User: The target is Enhancer of rudimentary homolog, from the mojavensis species complex.

Its sequence is: MPHIIVLLQSTHHWASRTYLEYESIDDCMDALCRIFEGFMRLKNLYVDNKNYLLELFNFLDTLEDISCVVMQGDSNMYTPHNKLWIKEQLFLRLDRLDCDGMGY

The starting minibinder is: QSEEERLLIAFLMLARAFSPRGRAPRSAEGKRRIARRSYRRLRELVSPEQANRILEIFGLPPVQ

Backbone model:
Amino acid sequence: MPHIIVLLQSTHHWASRTYLEYESIDDCMDALCRIFEGFMRLKNLYVDNKNYLLELFNFLDTLEDISCVVMQGDSNMYTPHNKLWIKEQLFLRLDRLDCDGMGY
Amino acid sequence: QSEEERLLIAFLMLARAFSPRGRAPRSAEGKRRIARRSYRRLRELVSPEQANRILEIFGLPPVQ
Repeated sequence: MPHIIVLLQSTHHWASRTYLEYESIDDCMDALCRIFEGFMRLKNLYVDNKNYLLELFNFLDTLEDISCVVMQGDSNMYTPHNKLWIKEQLFLRLDRLDCDGMGY
Repeated sequence: QSEEERLLIAFLMLARAFSPRGRAPRSAEGKRRIARRSYRRLRELVSPEQANRILEIFGLPPVQ
């Protein structure tokens, strides 16, 4: 069973509902970044490094809805989390990667 | 639905196919097979040019 399931509705049409499954929160956050970057490339838009996190969060805000459920330990039980939690995890993931790369 | 909305829906359809459960093929033959199947589904939502742009972003060959 997946460790995290992202639930999203991309437009106001109910038929735009879908889900994404990942094996870890880190994989999920990395995948959301790749989705954002890929969709911006599709639209011929630059992702400005200075405003990356802001533009990523704006992308999430264009979705009609996004949330996730995260597995508790190795159980069949899942805890729901909202968009704010997802943004916090993205921030923490990106901040940690920057710190690891800088050394200072 | 607007063109941008169809584009987003189509893009996320492929993103789901490449989640951990839908592992990406490594061989050129496997990539061509997936590209053809994906193209048919994408074309229900987007133009041929847009479908091939989406395929390219996911590392798949274009379909004629």

Where does it sit?

Advisor: The binder's first helix lies across a hydrophobic patch around target I35, F39, L42 and F59, beside a strand carrying target Y19. Its third helix meets target R41 and L42. All structures and binding effects here are computed predictions, not measurements.

User: What does L8P+R16L+I57T do?

Advisor: It is predicted to be strongly deleterious, with no reliable pose. Binder L8 originally rests against target F39 and F59, R16 hydrogen-bonds to target Y19, and I57 covers target L42. Proline probably disrupts the first helix, though all three substitutions could contribute.

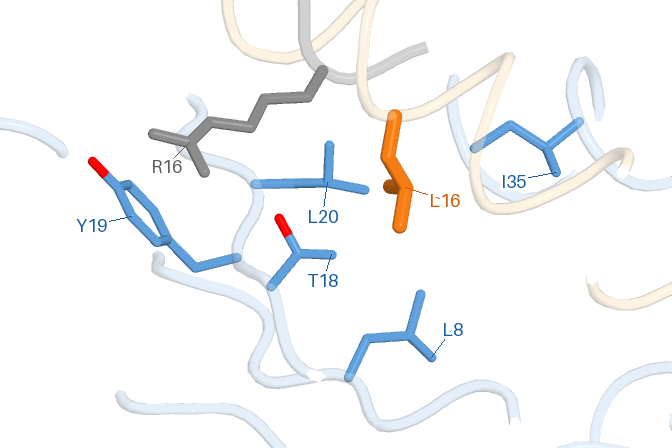
R16L near target T18, Y19 and L20, with the old side chain gray, the new one orange and target residues blue. Here and below, any dashes link polar atoms that lie close in one sampled model; the discussion ignores those that don't recur across predictions.

User: And L8V+R53L+I54F?

Advisor: The modelled interface deteriorates sharply, and the binder's placement becomes uncertain. Valine has less reach than leucine, and leucine cannot make binder R53's hydrogen bonds to target R41, L42 and N44. Phenylalanine may also crowd target L42.

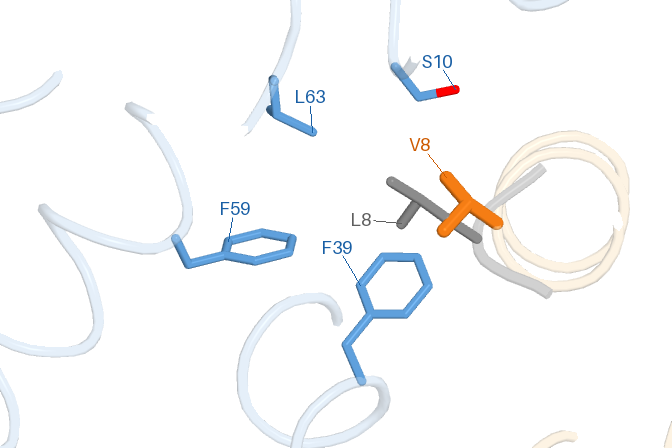
L8V beside target S10, F39, F59 and L63.

User: What about E5Q+A15P+S19K?

Advisor: This is a far poorer predicted binder. Binder Q5 still meets target T11, and P15 keeps target I35 while adding L20, but K19 loses serine's faint contact with target E21 and Y22. I suspect helix strain from proline, which lacks a backbone hydrogen-bond donor.

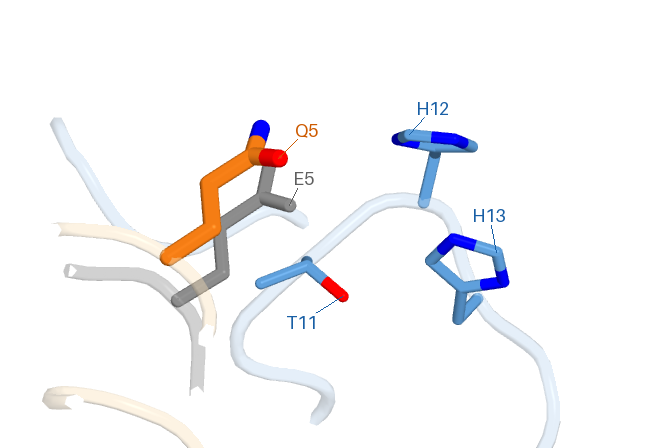
E5Q near target T11, H12 and H13.

User: How does Q1M+E5K+R23K fare?

Advisor: It is less likely to bind, by the model. Binder positions 1 and 5 still touch target H13 and T11, and loop position 23 stays unengaged. Position 5 reverses charge, but the contacts offer no clear explanation.

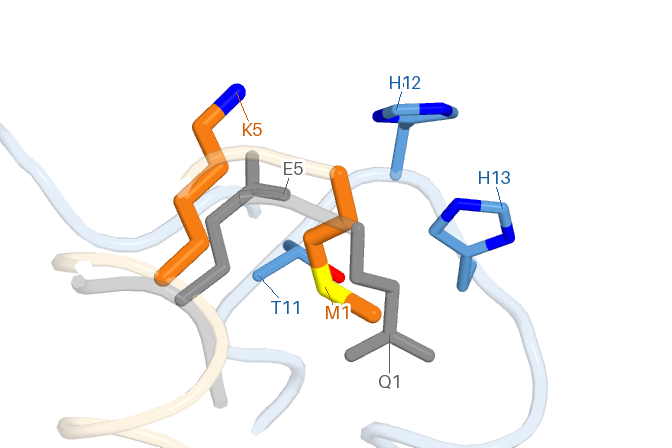
E5K and Q1M beside target T11, H12 and H13.

User: What happens with L7M+R16L+S19H?

Advisor: It is predicted to impair binding severely. Binder M7 retains target L42 and H19 only grazes the strand. L16 settles against target T18 and L20, giving up the hydrogen bond to Y19, while binder A15 loses target I35. Together these suggest a less secure first helix.

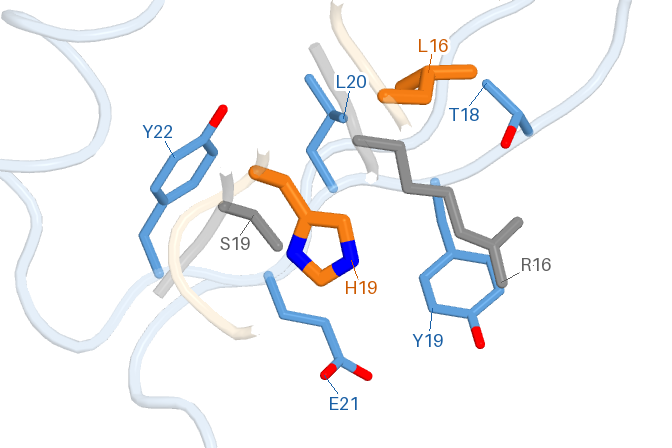
R16L and S19H along target T18 to Y22.

User: And E4M+L7F+P20V?

Advisor: The variant is much less likely to bind, by the model, and finds no dependable pose. Methionine cannot form binder E4's salt bridge with target K43, phenylalanine adds bulk beside target L42, and valine loosens the loop where proline meets target Y22. Any of these could matter.

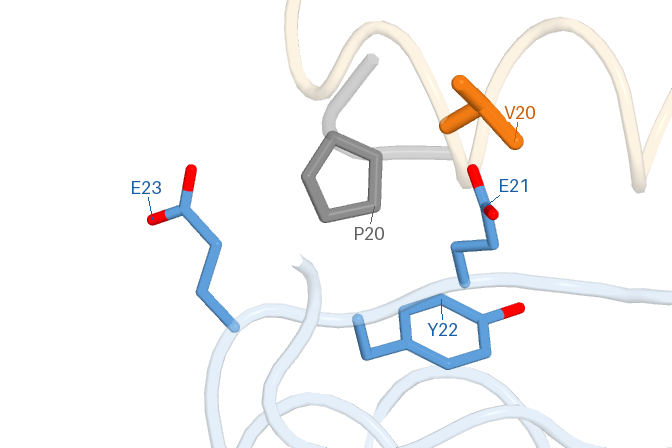
P20V near target E21, Y22 and E23, with the variant overlaid on the earlier design's pose.

User: What does I9Q+L14A+A17L do?

Advisor: The modelled interface improves, and this becomes the working design. Binder I9 lies against target T11 and S16; glutamine keeps S16 and hydrogen-bonds to the backbone of target A15, plausibly suiting this polar edge. Binder Q1 also gains a hydrogen bond to target H13. Positions 14 and 17 make no lasting contact, though they might contribute through the fold.

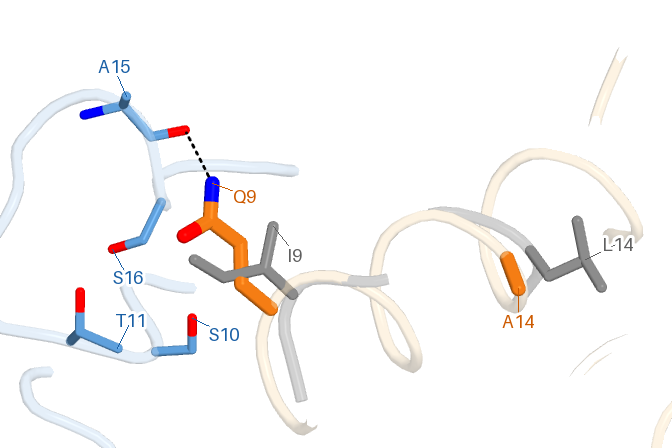
I9Q and L14A, with target S10, T11, A15 and S16.

User: On that design, what about R16K+F18L+S19T?

Advisor: It is predicted to be neutral, so the working design stays. Binder K16 loses the hydrogen bond but lies along target Y19 and L20, so a long cationic side chain may suffice. L18 stays off the target, and T19 brushes target Y22.

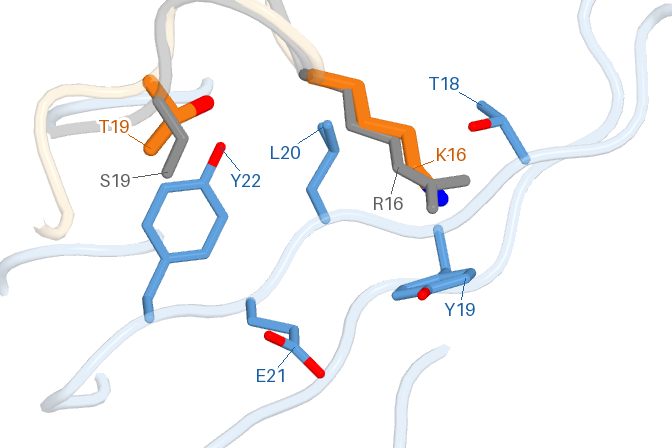
R16K and S19T along target T18 to Y22.

User: And L8T+R16F+P20A?

Advisor: Predicted binding is greatly impaired. Binder L8 spans target S10, F39, F59 and L63, whereas the smaller, polar threonine reaches only F39, probably leaving the pocket underfilled. F16 touches target Y19 without a hydrogen bond, and A20 loses target Y22.

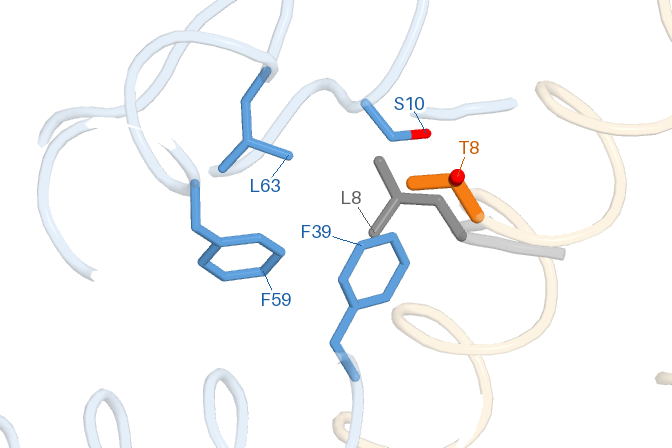
L8T beside target S10, F39, F59 and L63.

User: How about Q1I+R16F+R53I?

Advisor: The modelled interface deteriorates badly. The new side chains still touch target H13, Y19 and L42, respectively, but none can hydrogen-bond as its predecessor does. Binder Q9 loses its backbone partner too. A new salt bridge from binder E56 to target R41 apparently cannot compensate.

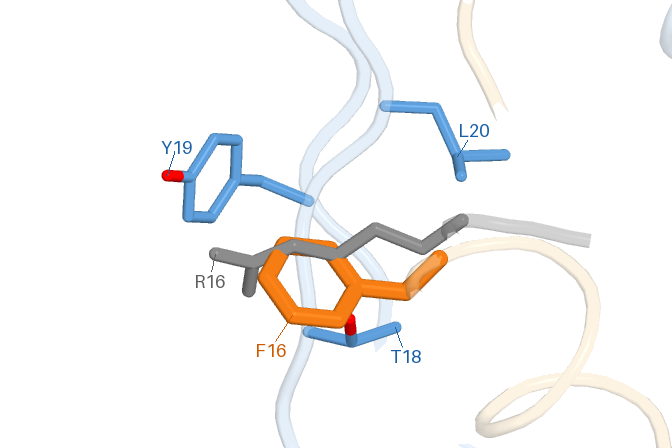
R16F next to target T18, Y19 and L20.

User: What comes of Q1L+Q9N+L12M?

Advisor: That is a poorer predicted binder. Binder M12 makes firmer contact with target L8 and I35, but L1 gives up hydrogen bonds to target T11 and H13. N9 touches target T11 and seems too short to reach the backbone of target A15.

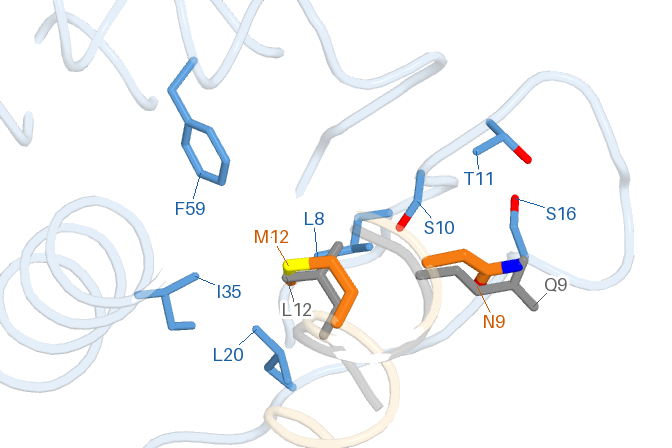
L12M and Q9N among target L8, S10, T11, S16 and I35.

User: And Q1M+F11Y+I57N?

Advisor: It is predicted to be deleterious. Binder Y11 keeps phenylalanine's contacts with target I35, G38, F39 and L42, but brings a hydroxyl to a greasy surface. N57 loses target L42, and M1 loses glutamine's hydrogen bonds, so tyrosine may not be the cause.

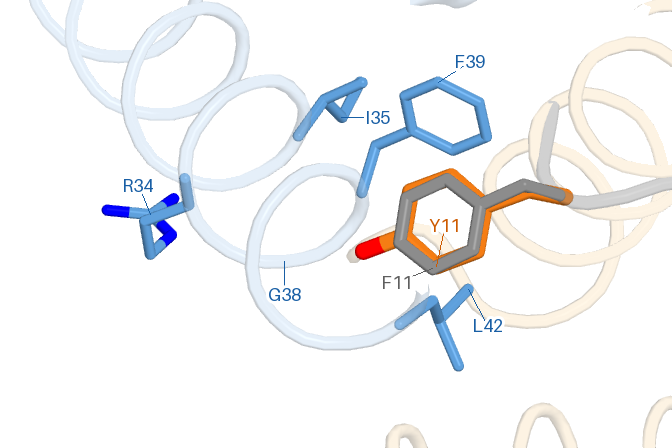
F11Y against target I35, G38, F39 and L42.

User: What about L7K+R16E+E56A?

Advisor: This one is less likely to bind, by the model. Binder K7 still touches target L42, placing a charge near hydrophobic surface. E16 hydrogen-bonds to target T18 instead of Y19, and A56 drops a faint contact with target R41. Either new charge could be unwelcome.

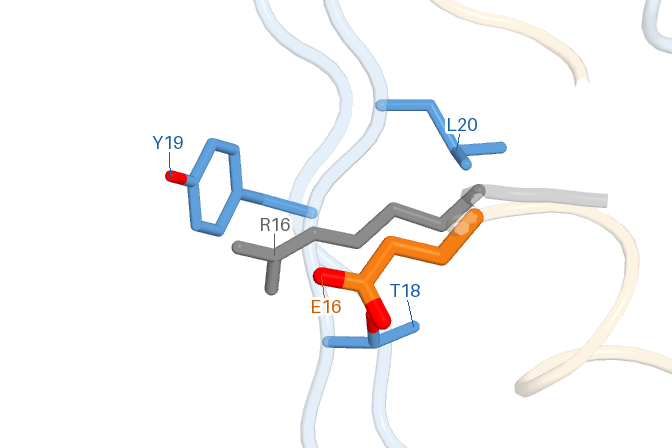
R16E near target T18, Y19 and L20.

User: And F11G+A15V+R53N?

Advisor: It is predicted to be highly deleterious, leaving no credible pose. Glycine removes the ring covering the hydrophobic patch, valine adds branching beside target I35, and asparagine shortens binder R53's reach toward the target backbone. Glycine and valine also favor helices less than the residues they replace.

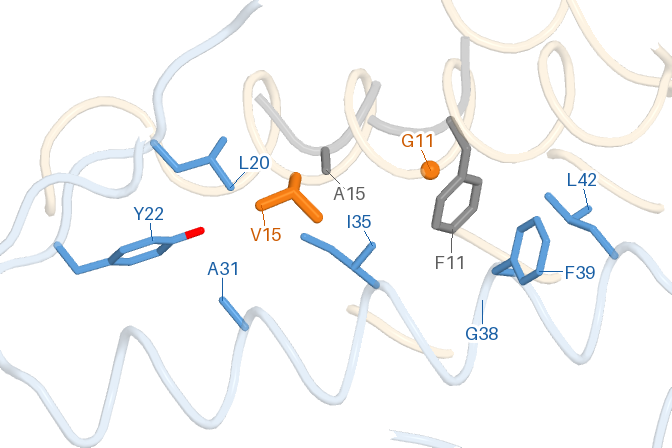
A15V and F11G near target L20, I35, G38, F39 and L42.

User: How does F11L+A15L+R16K do?

Advisor: It is a much poorer predicted binder. Binder L11 keeps the ring's partners, L15 touches target L20 as well as I35, and K16 hydrogen-bonds to target T18 and the Y19 backbone. However, binder Q1 and Q9 lose their hydrogen bonds to target H13 and A15. Since R16K appears in a neutral step, I suspect the changed bulk at 11 and 15 shifts the helix.

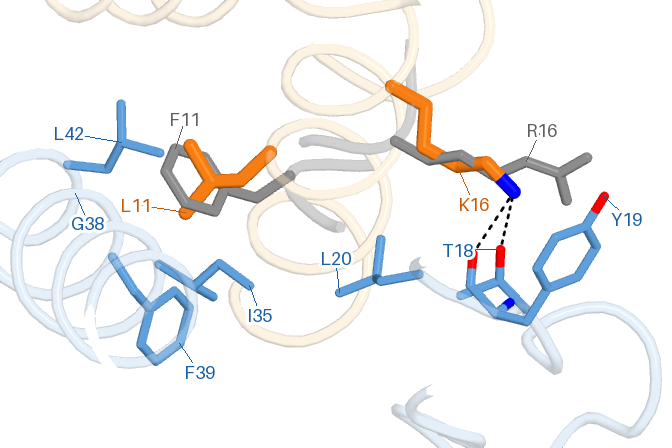
F11L and R16K with target Y19, L20, I35 and F39.

User: What does L7M+L8E+L12P do?

Advisor: The modelled interface deteriorates drastically, with no trustworthy placement. Methionine is a mild change beside target L42, but glutamate puts a charge where binder L8 meets target F39 and F59. Proline at 12 probably distorts the helix as well.

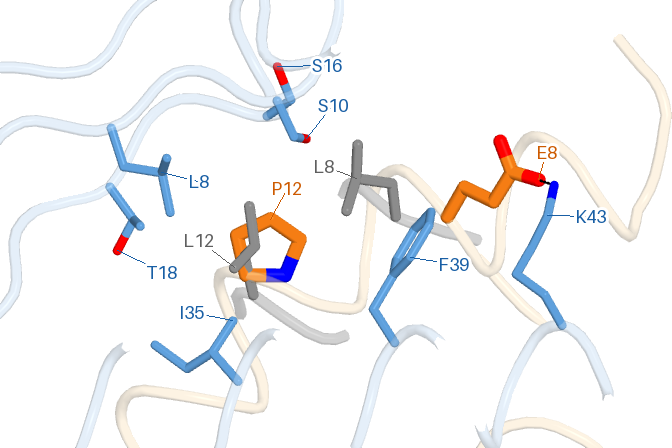
L8E and L12P near target L8, S10, I35 and F39.

User: And E4D+L8Y+R21Q?

Advisor: It is predicted to impair binding heavily. Binder Y8 keeps leucine's contacts and hydrogen-bonds to target T62, yet binder R53 and I54 stop resting against target L42, perhaps because the larger ring displaces the binder. The shorter D4 loses the salt bridge to target K43, and Q21 loses those to target E21 and E23.

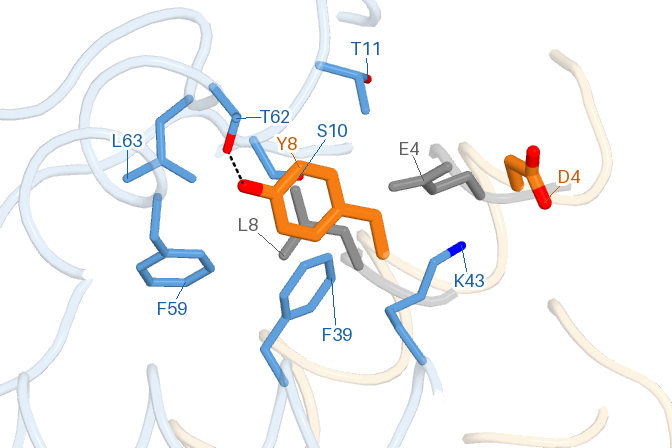
L8Y and E4D among target F39, K43, F59, T62 and L63.

User: What about L8V+Q9N+E56D?

Advisor: By the model, it is far less likely to bind. Binder V8, like threonine earlier, reaches only target F39, again suggesting an underfilled pocket. N9 hydrogen-bonds to target S10 instead of the A15 backbone, while D56 remains marginal at target R41.

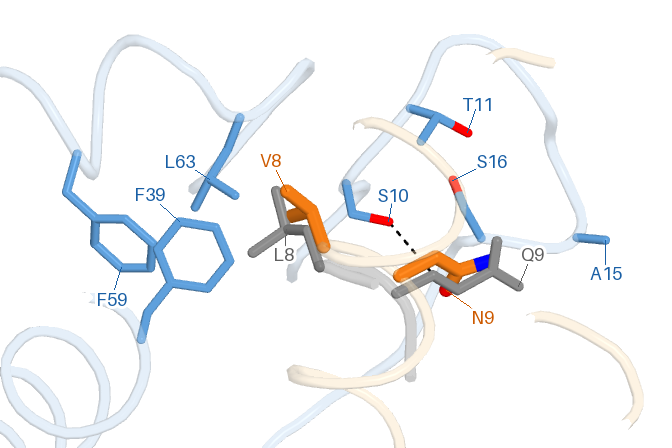
L8V and Q9N with target S10, A15, S16, F39 and F59.

User: And F18L+S19T+A24I?

Advisor: It is predicted to be beneficial and becomes the working design. Binder T19 hydrogen-bonds to target Y22, and binder R21 forms a salt bridge with target D27 while losing E21. Binder Q1 loses its hydrogen bond to target H13. Neither L18 nor I24 holds onto the target. F18L+S19T is neutral alongside R16K, so keeping arginine, adding I24, or both may make the difference.

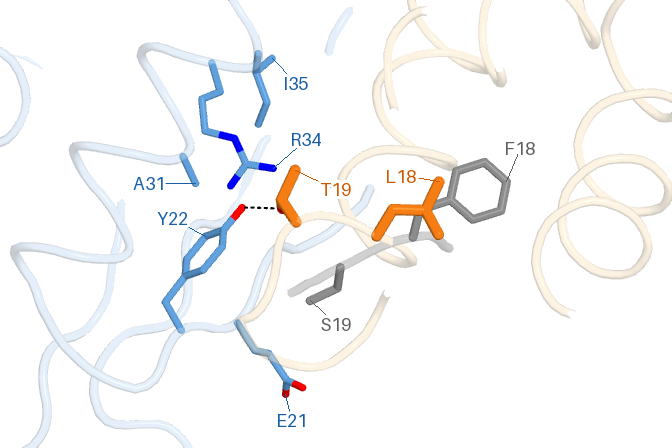
S19T and F18L near target E21, Y22, A31, R34 and I35.

User: Which design comes out best overall?

Advisor: The one carrying I9Q+L14A+A17L+F18L+S19T+A24I, a far better predicted binder than the start, with a confidently modelled interface.

Its sequence is: QSEEERLLQAFLMAARLLTPRGRIPRSAEGKRRIARRSYRRLRELVSPEQANRILEIFGLPPVQ

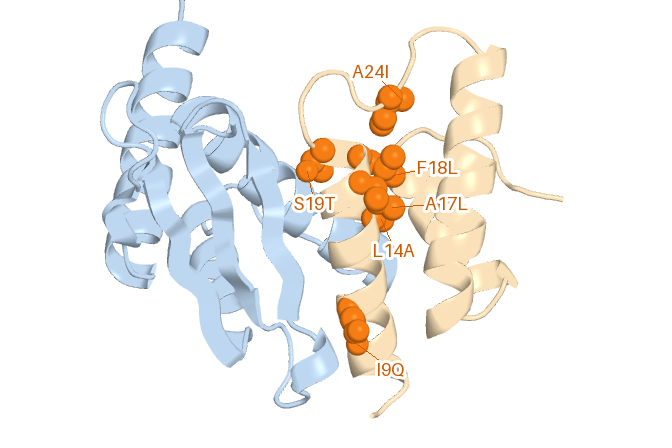
The final complex, with the target pale blue, the binder pale orange and side chains that differ from the start as orange spheres.

User: What does this target want from a binder?

Advisor: The predictions favor an unbroken first helix with a closely fitted hydrophobic face: leucine at binder position 8 against target F39 and F59, phenylalanine at 11 over target I35 to L42, and a small alanine at 15. Binder L7, I54 and I57 surround target L42.

Around that core, they favor polar side chains with enough reach: binder E4 for target K43, Q9 for the target A15 backbone, R16 for target Y19, R21 for nearby target acids, and R53 for the target R41 backbone. Binder T19 and P20 meet target Y22.

They disfavor proline within the first helix, smaller, larger or charged replacements for L8, extra bulk at 15, and hydrophobic replacements for the hydrogen-bonding residues. Because every step combines substitutions, these preferences are inferred from patterns rather than isolated effects.